Mutating a nanobody against a SWIM zinc finger protein

The target is a SWIM zinc finger family protein from Bacillaceae, and the sequence used here may be a single domain of it. The binder is a nanobody of 117 residues.

Target sequence: MRDFSELMIEMEIHVNETIMKRGLTYYRENRIMDADIFPTHVHGIVNGKGDDYDTIVYLDQFENSICTCPFNGYCKHIAALVFYVQDHNEFMVEETNSFPAEIRGFSKDDLVQMIQTLGERNSFIRQAVLDYIRKEKP

Starting nanobody: QVQLQESGGGLVQAGGSLRLSCAASGSVDDIRINGWYRQAPGKQRELVAVINNQGTFYADSVKGRFTISRDNAKNTVYLQMDSLRPEDTAVYYCNARTNDDSDEPYWGQGTQVTVSS

Co-folded model of the target and the binder:
Amino acid sequence: MRDFSELMIEMEIHVNETIMKRGLTYYRENRIMDADIFPTHVHGIVNGKGDDYDTIVYLDQFENSICTCPFNGYCKHIAALVFYVQDHNEFMVEETNSFPAEIRGFSKDDLVQMIQTLGERNSFIRQAVLDYIRKEKP
Amino acid sequence: QVQLQESGGGLVQAGGSLRLSCAASGSVDDIRINGWYRQAPGKQRELVAVINNQGTFYADSVKGRFTISRDNAKNTVYLQMDSLRPEDTAVYYCNARTNDDSDEPYWGQGTQVTVSS
């Protein structure tokens, strides 16, 4: 379980109290629609009144955190995402772009065996592999 | 009323470069153009890059190849796209927002980028 006490301190330094309260309200209203947690940052989709915002919180460099909303500064969406990360620290998701690198660490024969084994165990995986083969390399 | 104009798209060979522009006009006192998105045929629209006063963000698929910048005097946001790949082929959109939470975003019509192998 990752400790985010430094992140909370950095937020309190940069984000005024009123915005933090609004952010806590946003979090408690379940407005974090999706969140991908990476080693250096979290990318969240935060629901607003008229649209969703892409919100990025940097875990070790909070001052660089950014949002697509029109607010100038550290917005309630950033604050909401920080509260989300604090409460969901046991569900840290590994960076998904490590998948290509990890796959490249196996030989061709090992990868073929892996696909065969997974396809034998899971019909959805088997069908997805077959669909890819038939569409990409007719 | 807010009007957005994307420009700079076109056909380019793989490895080439394009520079996209998004300019906002109209009733623009509090308007912000903060992001570029793209949508390839048959796929959902995805975030490409964000810029504001705090910094920038890039999707992993474009990091190191694309650069977002802003000219505040012209209320214009740019996307410099280098080392283009066929998978960058998409309609590129910017959006603009006036106030948080109160209005739907404004989207332009988009500009087509096509990267041939």

The site on the target combines a strand surface, which includes His41, Tyr53, Asp54 and Ile56, with a loop running from Ser65 to Tyr74. The loop offers the nonpolar surfaces of Ile66, Thr68 and Pro70, while a neighbouring loop carries the acidic Asp51. Numbering is sequential along each chain and follows no antibody scheme.

All structures and outcomes here are computed predictions, not laboratory measurements. Each variant is made from the best design so far, the incumbent, and its mutations are carried forward only if it takes that place.

The first variant is R97N, in CDR3. The nanobody's Arg97 forms a salt bridge with target Asp51, hydrogen bonds to the backbone of Asp52 and Thr68, and lies against Tyr53 and Pro70. The variant scores below the starting design. No reliable bound arrangement emerges, probably because asparagine has neither the charge nor the reach to connect those target residues.

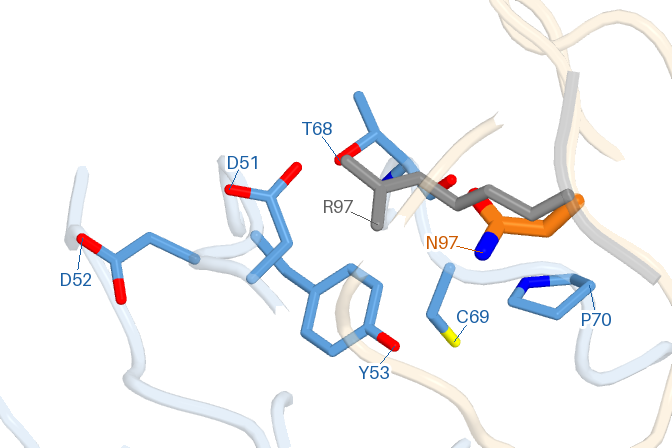
R97N laid onto the incumbent's pose, with the old side chain in gray, the new one in orange and target residues, including Asp51, Tyr53 and Thr68, in blue. Throughout, dashed lines are the polar contacts of just the one model drawn; the discussion ignores those that don't recur across predictions.

The next variant pairs I33V in CDR1 with N99S in CDR3. Ile33 has no consistent contact with the target, and Asn99 only grazes target Pro70. Together the mutations are predicted to boost binding, and this becomes the incumbent. Val33 rests on target Thr68, while Ser99 stays at the fringe of Pro70. The pose also shifts: nanobody Gln54 trades its hydrogen bond to target Tyr74 for bonds to the backbone of Ser65 and Gly73, and nanobody Phe57 reaches target Ile66. The nanobody's Asn34 and Arg97 let go of target Cys69 and Pro70, respectively. The smaller valine may help the loop settle differently, though neither mutation is tested alone.

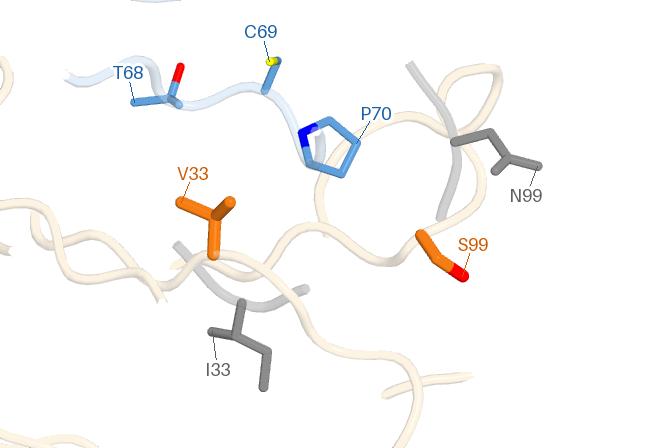
I33V and N99S beside target Thr68, Cys69 and Pro70.

F57K replaces a CDR2 phenylalanine that sits against target His41, Ile56 and Ile66. It scores far below the incumbent, and the nanobody cannot be placed with confidence. The ring probably covers a largely nonpolar patch between strands and loop, where a charged lysine would be costly to bury.

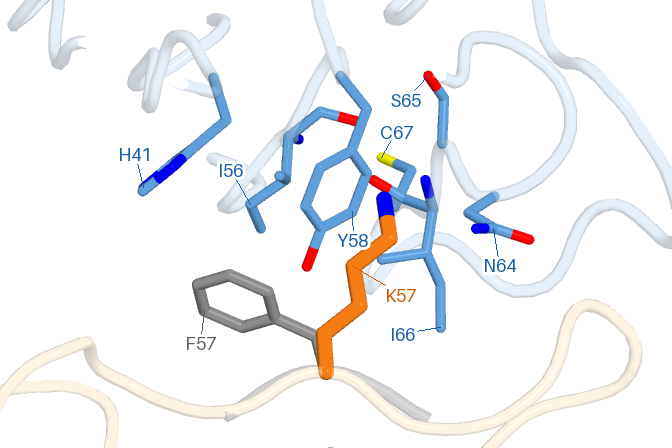
F57K laid onto the incumbent's pose, near target His41, Ile56 and Ile66.

Q54I comes together with T98M. The nanobody's Gln54 hydrogen bonds to the backbone of target Ser65 and Gly73, and its Thr98 just brushes target Pro70. The pair is predicted to diminish binding. Ile54 lies against target Gly73 and Tyr74, but its side chain cannot make hydrogen bonds, which may be a poor exchange. Met98 remains marginal, although a contribution from it cannot be excluded.

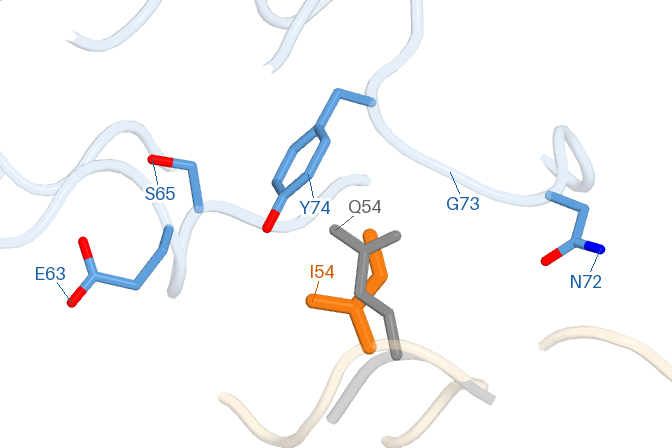
Q54I with target Ser65, Asn72, Gly73 and Tyr74.

Another variant combines V33T and G55M. Val33 rests on target Thr68, and Gly55 in CDR2 has only a glancing contact with target Ile66. The result scores far below the incumbent and has no dependable pose. Threonine may be too polar for valine's spot, or methionine too bulky for glycine's, and the two effects cannot be separated.

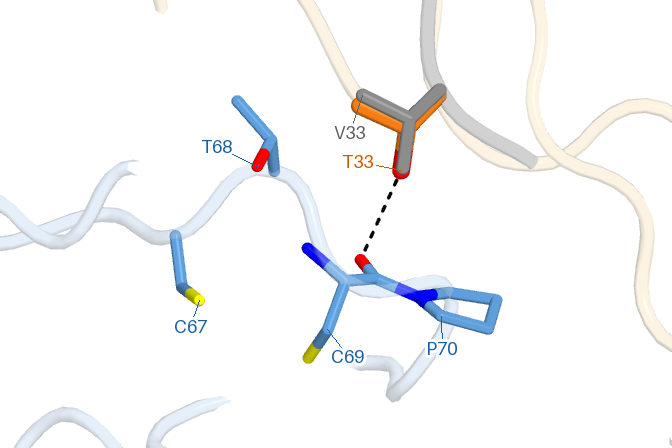
V33T next to the target loop from Cys67 to Pro70.

V50Q changes a CDR2 valine nestled against target Ile66 and Thr68. This mutation is predicted to diminish binding sharply, and the bound geometry becomes uncertain. A compact nonpolar side chain seems to suit this spot, whereas glutamine is longer and brings an amide that needs hydrogen bond partners.

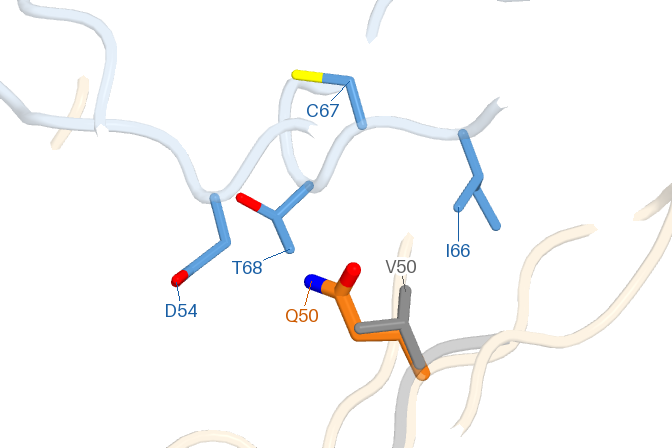
V50Q laid onto the incumbent's pose, near target Asp54, Ile66 and Thr68.

V33D and T98A alter the valine on target Thr68 and the threonine at the edge of target Pro70. The variant scores far below the incumbent. With no trustworthy pose to inspect, a plausible reading is that aspartate puts a charge where a nonpolar contact used to be, though T98A may share the blame.

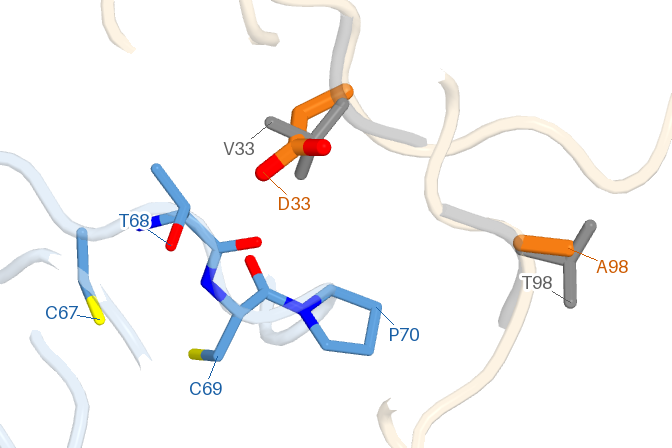
V33D and T98A laid onto the incumbent's pose, near target Thr68 and Pro70.

Y58E replaces a CDR2 tyrosine that makes no lasting contact with the target. It is predicted to boost binding greatly and gives a new incumbent. Glu58 has no steady contact either, but other nanobody residues adjust. Leu47 gains target Thr68 and loses His43, Asp60 hydrogen bonds to target His41, and Tyr37 loses its bond to target Asp54. Arg97 returns to target Pro70 while releasing the backbone of Asp52. The effect looks indirect, perhaps a change in how the nanobody sits, and these mixed gains and losses do not explain its size.

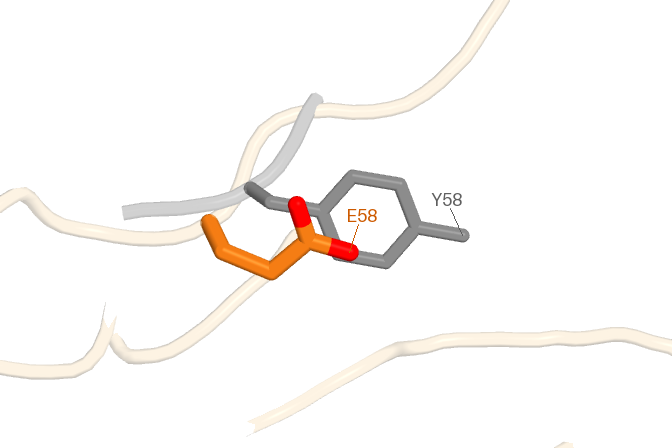
Y58E, with no target residue close enough to be drawn.

Next come V33N and R97A. Val33 touches target Thr68, while Arg97 engages target Asp51, Tyr53, Pro70 and the Thr68 backbone. This combination scores far below the incumbent. Asn33 keeps the Thr68 contact and adds hydrogen bonds to the backbone of target Thr68 and Cys69, but Ala97 reaches only Pro70, and nanobody Leu47 slips off Thr68. Losing the arginine is a likely cause, given R97N, although a polar residue at position 33 may also cost something.

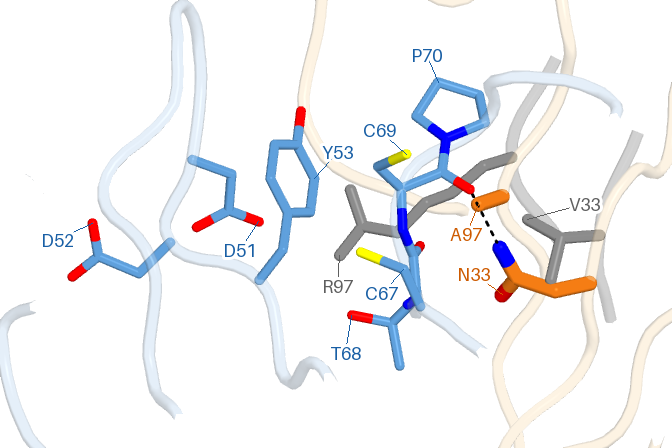
R97A and V33N with target Asp51, Tyr53, Thr68, Cys69 and Pro70.

R32F is paired with G55V. Arg32 in CDR1 leans on target Pro70, and Gly55 skims target Ile66. The mutations are predicted to diminish binding severely. Both new residues actually touch more of the target, with Phe32 on Pro70 and Asn72 and Val55 on Asn64 and Ile66, so the contacts do not account for the drop. One possibility is that a branched valine strains a turn that glycine adopts easily.

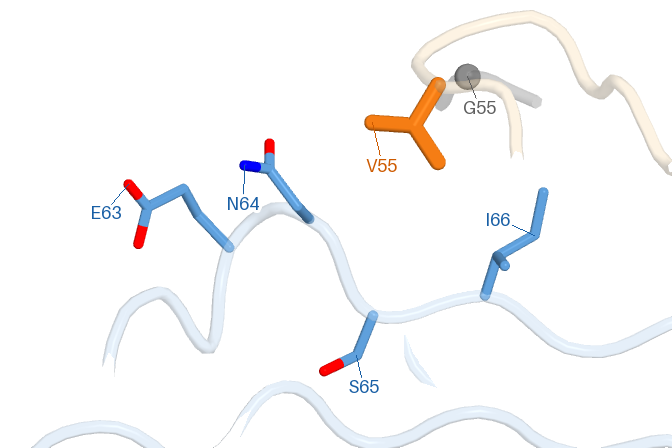
G55V beside target Glu63, Asn64, Ser65 and Ile66.

N52S shortens a CDR2 asparagine that lies against target Ile66. It scores about level with the incumbent and is not kept. Ser52 hardly reaches Ile66 and nanobody Val50 loses its contact there, but nanobody Gln54 gains one, which may compensate.

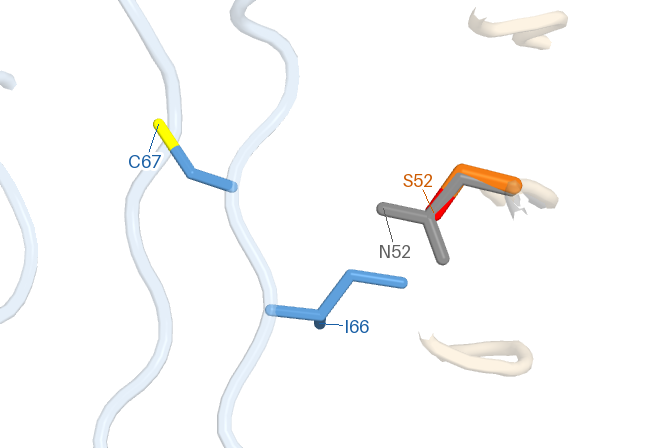
N52S with target Ile66 and Cys67.

N52L swaps the same asparagine, still on target Ile66, for leucine. This variant scores far below the incumbent. Leu52 keeps the contact and nanobody Tyr37 regains its bond to target Asp54, but the nanobody's Leu47, Val50 and Arg97 come away from target Thr68, Ile66 and Pro70, respectively. Since serine is tolerated, the position seems to prefer something small and polar, and leucine's bulk may disturb the surrounding fit.

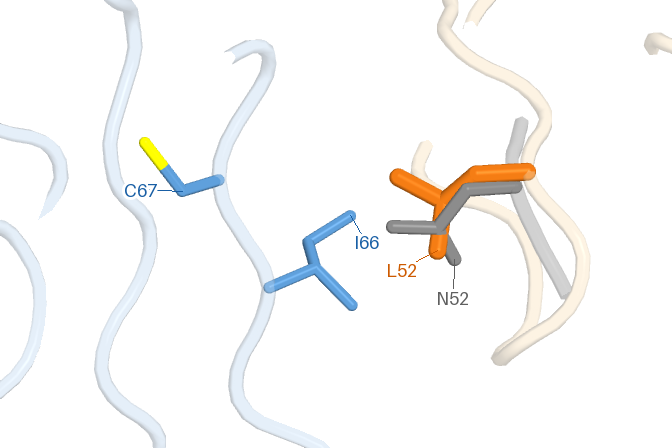
N52L with target Ile66 and Cys67.

R32N and E104K change the arginine on target Pro70 and a CDR3 glutamate with no stable target contact. Predicted binding is essentially unchanged, so the incumbent stays. Asn32 still lies against Pro70 and adds a hydrogen bond to its backbone, while Lys104 finds no steady partner. Neither original charge appears essential, unless the two effects cancel.

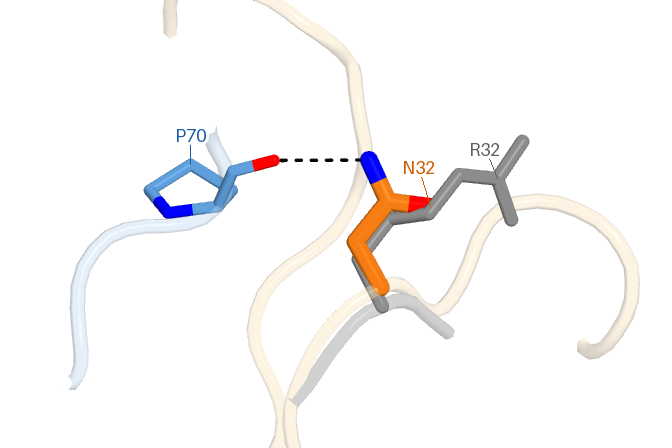
R32N beside target Pro70.

R97F puts an aromatic ring in place of the arginine that links target Asp51, Tyr53, Thr68 and Pro70. It is predicted to diminish binding greatly. Phe97 lies against Tyr53, Thr68 and Pro70, but the salt bridge and backbone hydrogen bond are gone. Nanobody Leu47 also loses target Thr68, and nanobody Asp60 its bond to target His41. Filling the space is apparently no substitute for arginine's charged, hydrogen bonding tip.

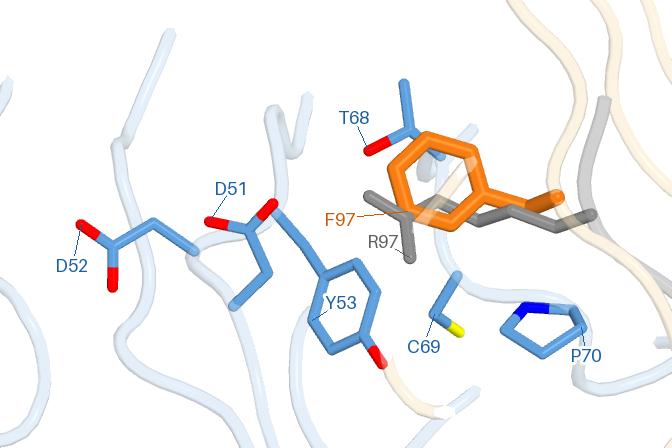
R97F among target Asp51, Tyr53, Thr68 and Pro70.

G55N adds a side chain to the glycine that lightly touches target Ile66. The variant scores above the incumbent and replaces it. Asn55 hydrogen bonds to the backbone of target Glu63, Asn64 and Ser65 and rests against Asn64 and Ile66, while nanobody Gln54 gains a bond to target Asn72. The amide probably satisfies exposed backbone groups as the side chains of methionine and valine could not. Asparagine also tolerates many of the turn shapes that favor glycine.

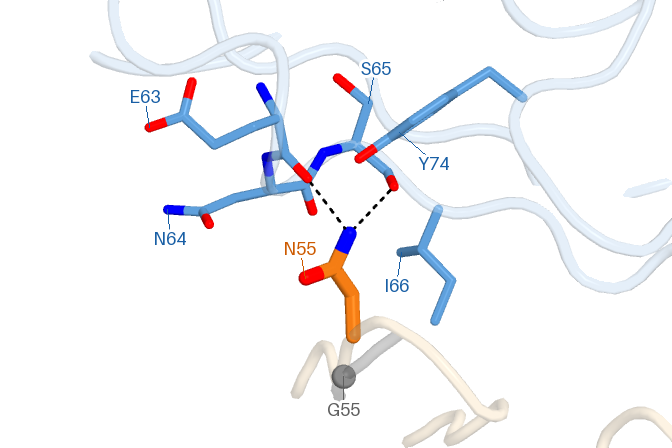
G55N with target Glu63, Asn64, Ser65 and Ile66.

I51V trims a CDR2 isoleucine that has minimal contact with target Ile66. It scores about the same as the incumbent and is not adopted. Val51 remains just as peripheral, which probably explains why the lost carbon matters little, even though nanobody Phe57 picks up a contact with Ile66.

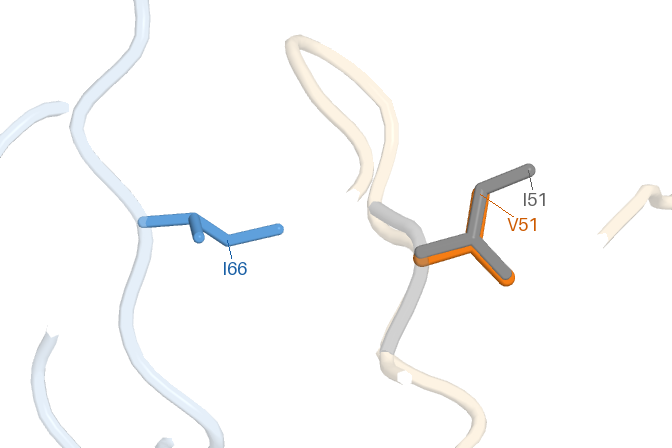
I51V near target Ile66.

The best design overall carries I33V, N99S, Y58E and G55N. It scores far above the starting nanobody, and its interface is predicted with confidence.

Final nanobody: QVQLQESGGGLVQAGGSLRLSCAASGSVDDIRVNGWYRQAPGKQRELVAVINNQNTFEADSVKGRFTISRDNAKNTVYLQMDSLRPEDTAVYYCNARTSDDSDEPYWGQGTQVTVSS

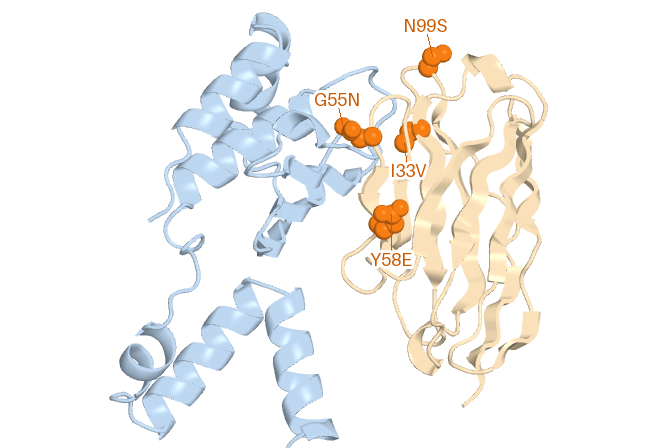
The final complex, with the target in pale blue, the nanobody in pale orange and the side chains that differ from the start as orange spheres.

The predictions favor a binder that covers this target's nonpolar surface with closely fitting side chains. Nanobody Val50 sits on target Ile66 and Thr68, Val33 and Leu47 join it on Thr68, and Phe57 covers target His41 and Ile56. Glutamine at nanobody position 50 and lysine at 57 are strongly disfavored. So is every variant with a polar residue at 33, although each of those carries a second mutation.

Around that surface, the predictions favor specific polar partners. Arginine at nanobody position 97 reaches both target Asp51 and the Thr68 backbone, and no replacement tried matches it. Asparagine at 55 suits the target backbone from Glu63 to Ser65, a hydrogen bonding residue seems preferable at 54, and position 52 does best small and polar. Nonpolar substitutions at these positions are best avoided, even when they add contacts. Glutamate at 58 is strongly favored over tyrosine despite having no steady contact of its own, so residues just outside the interface deserve attention too.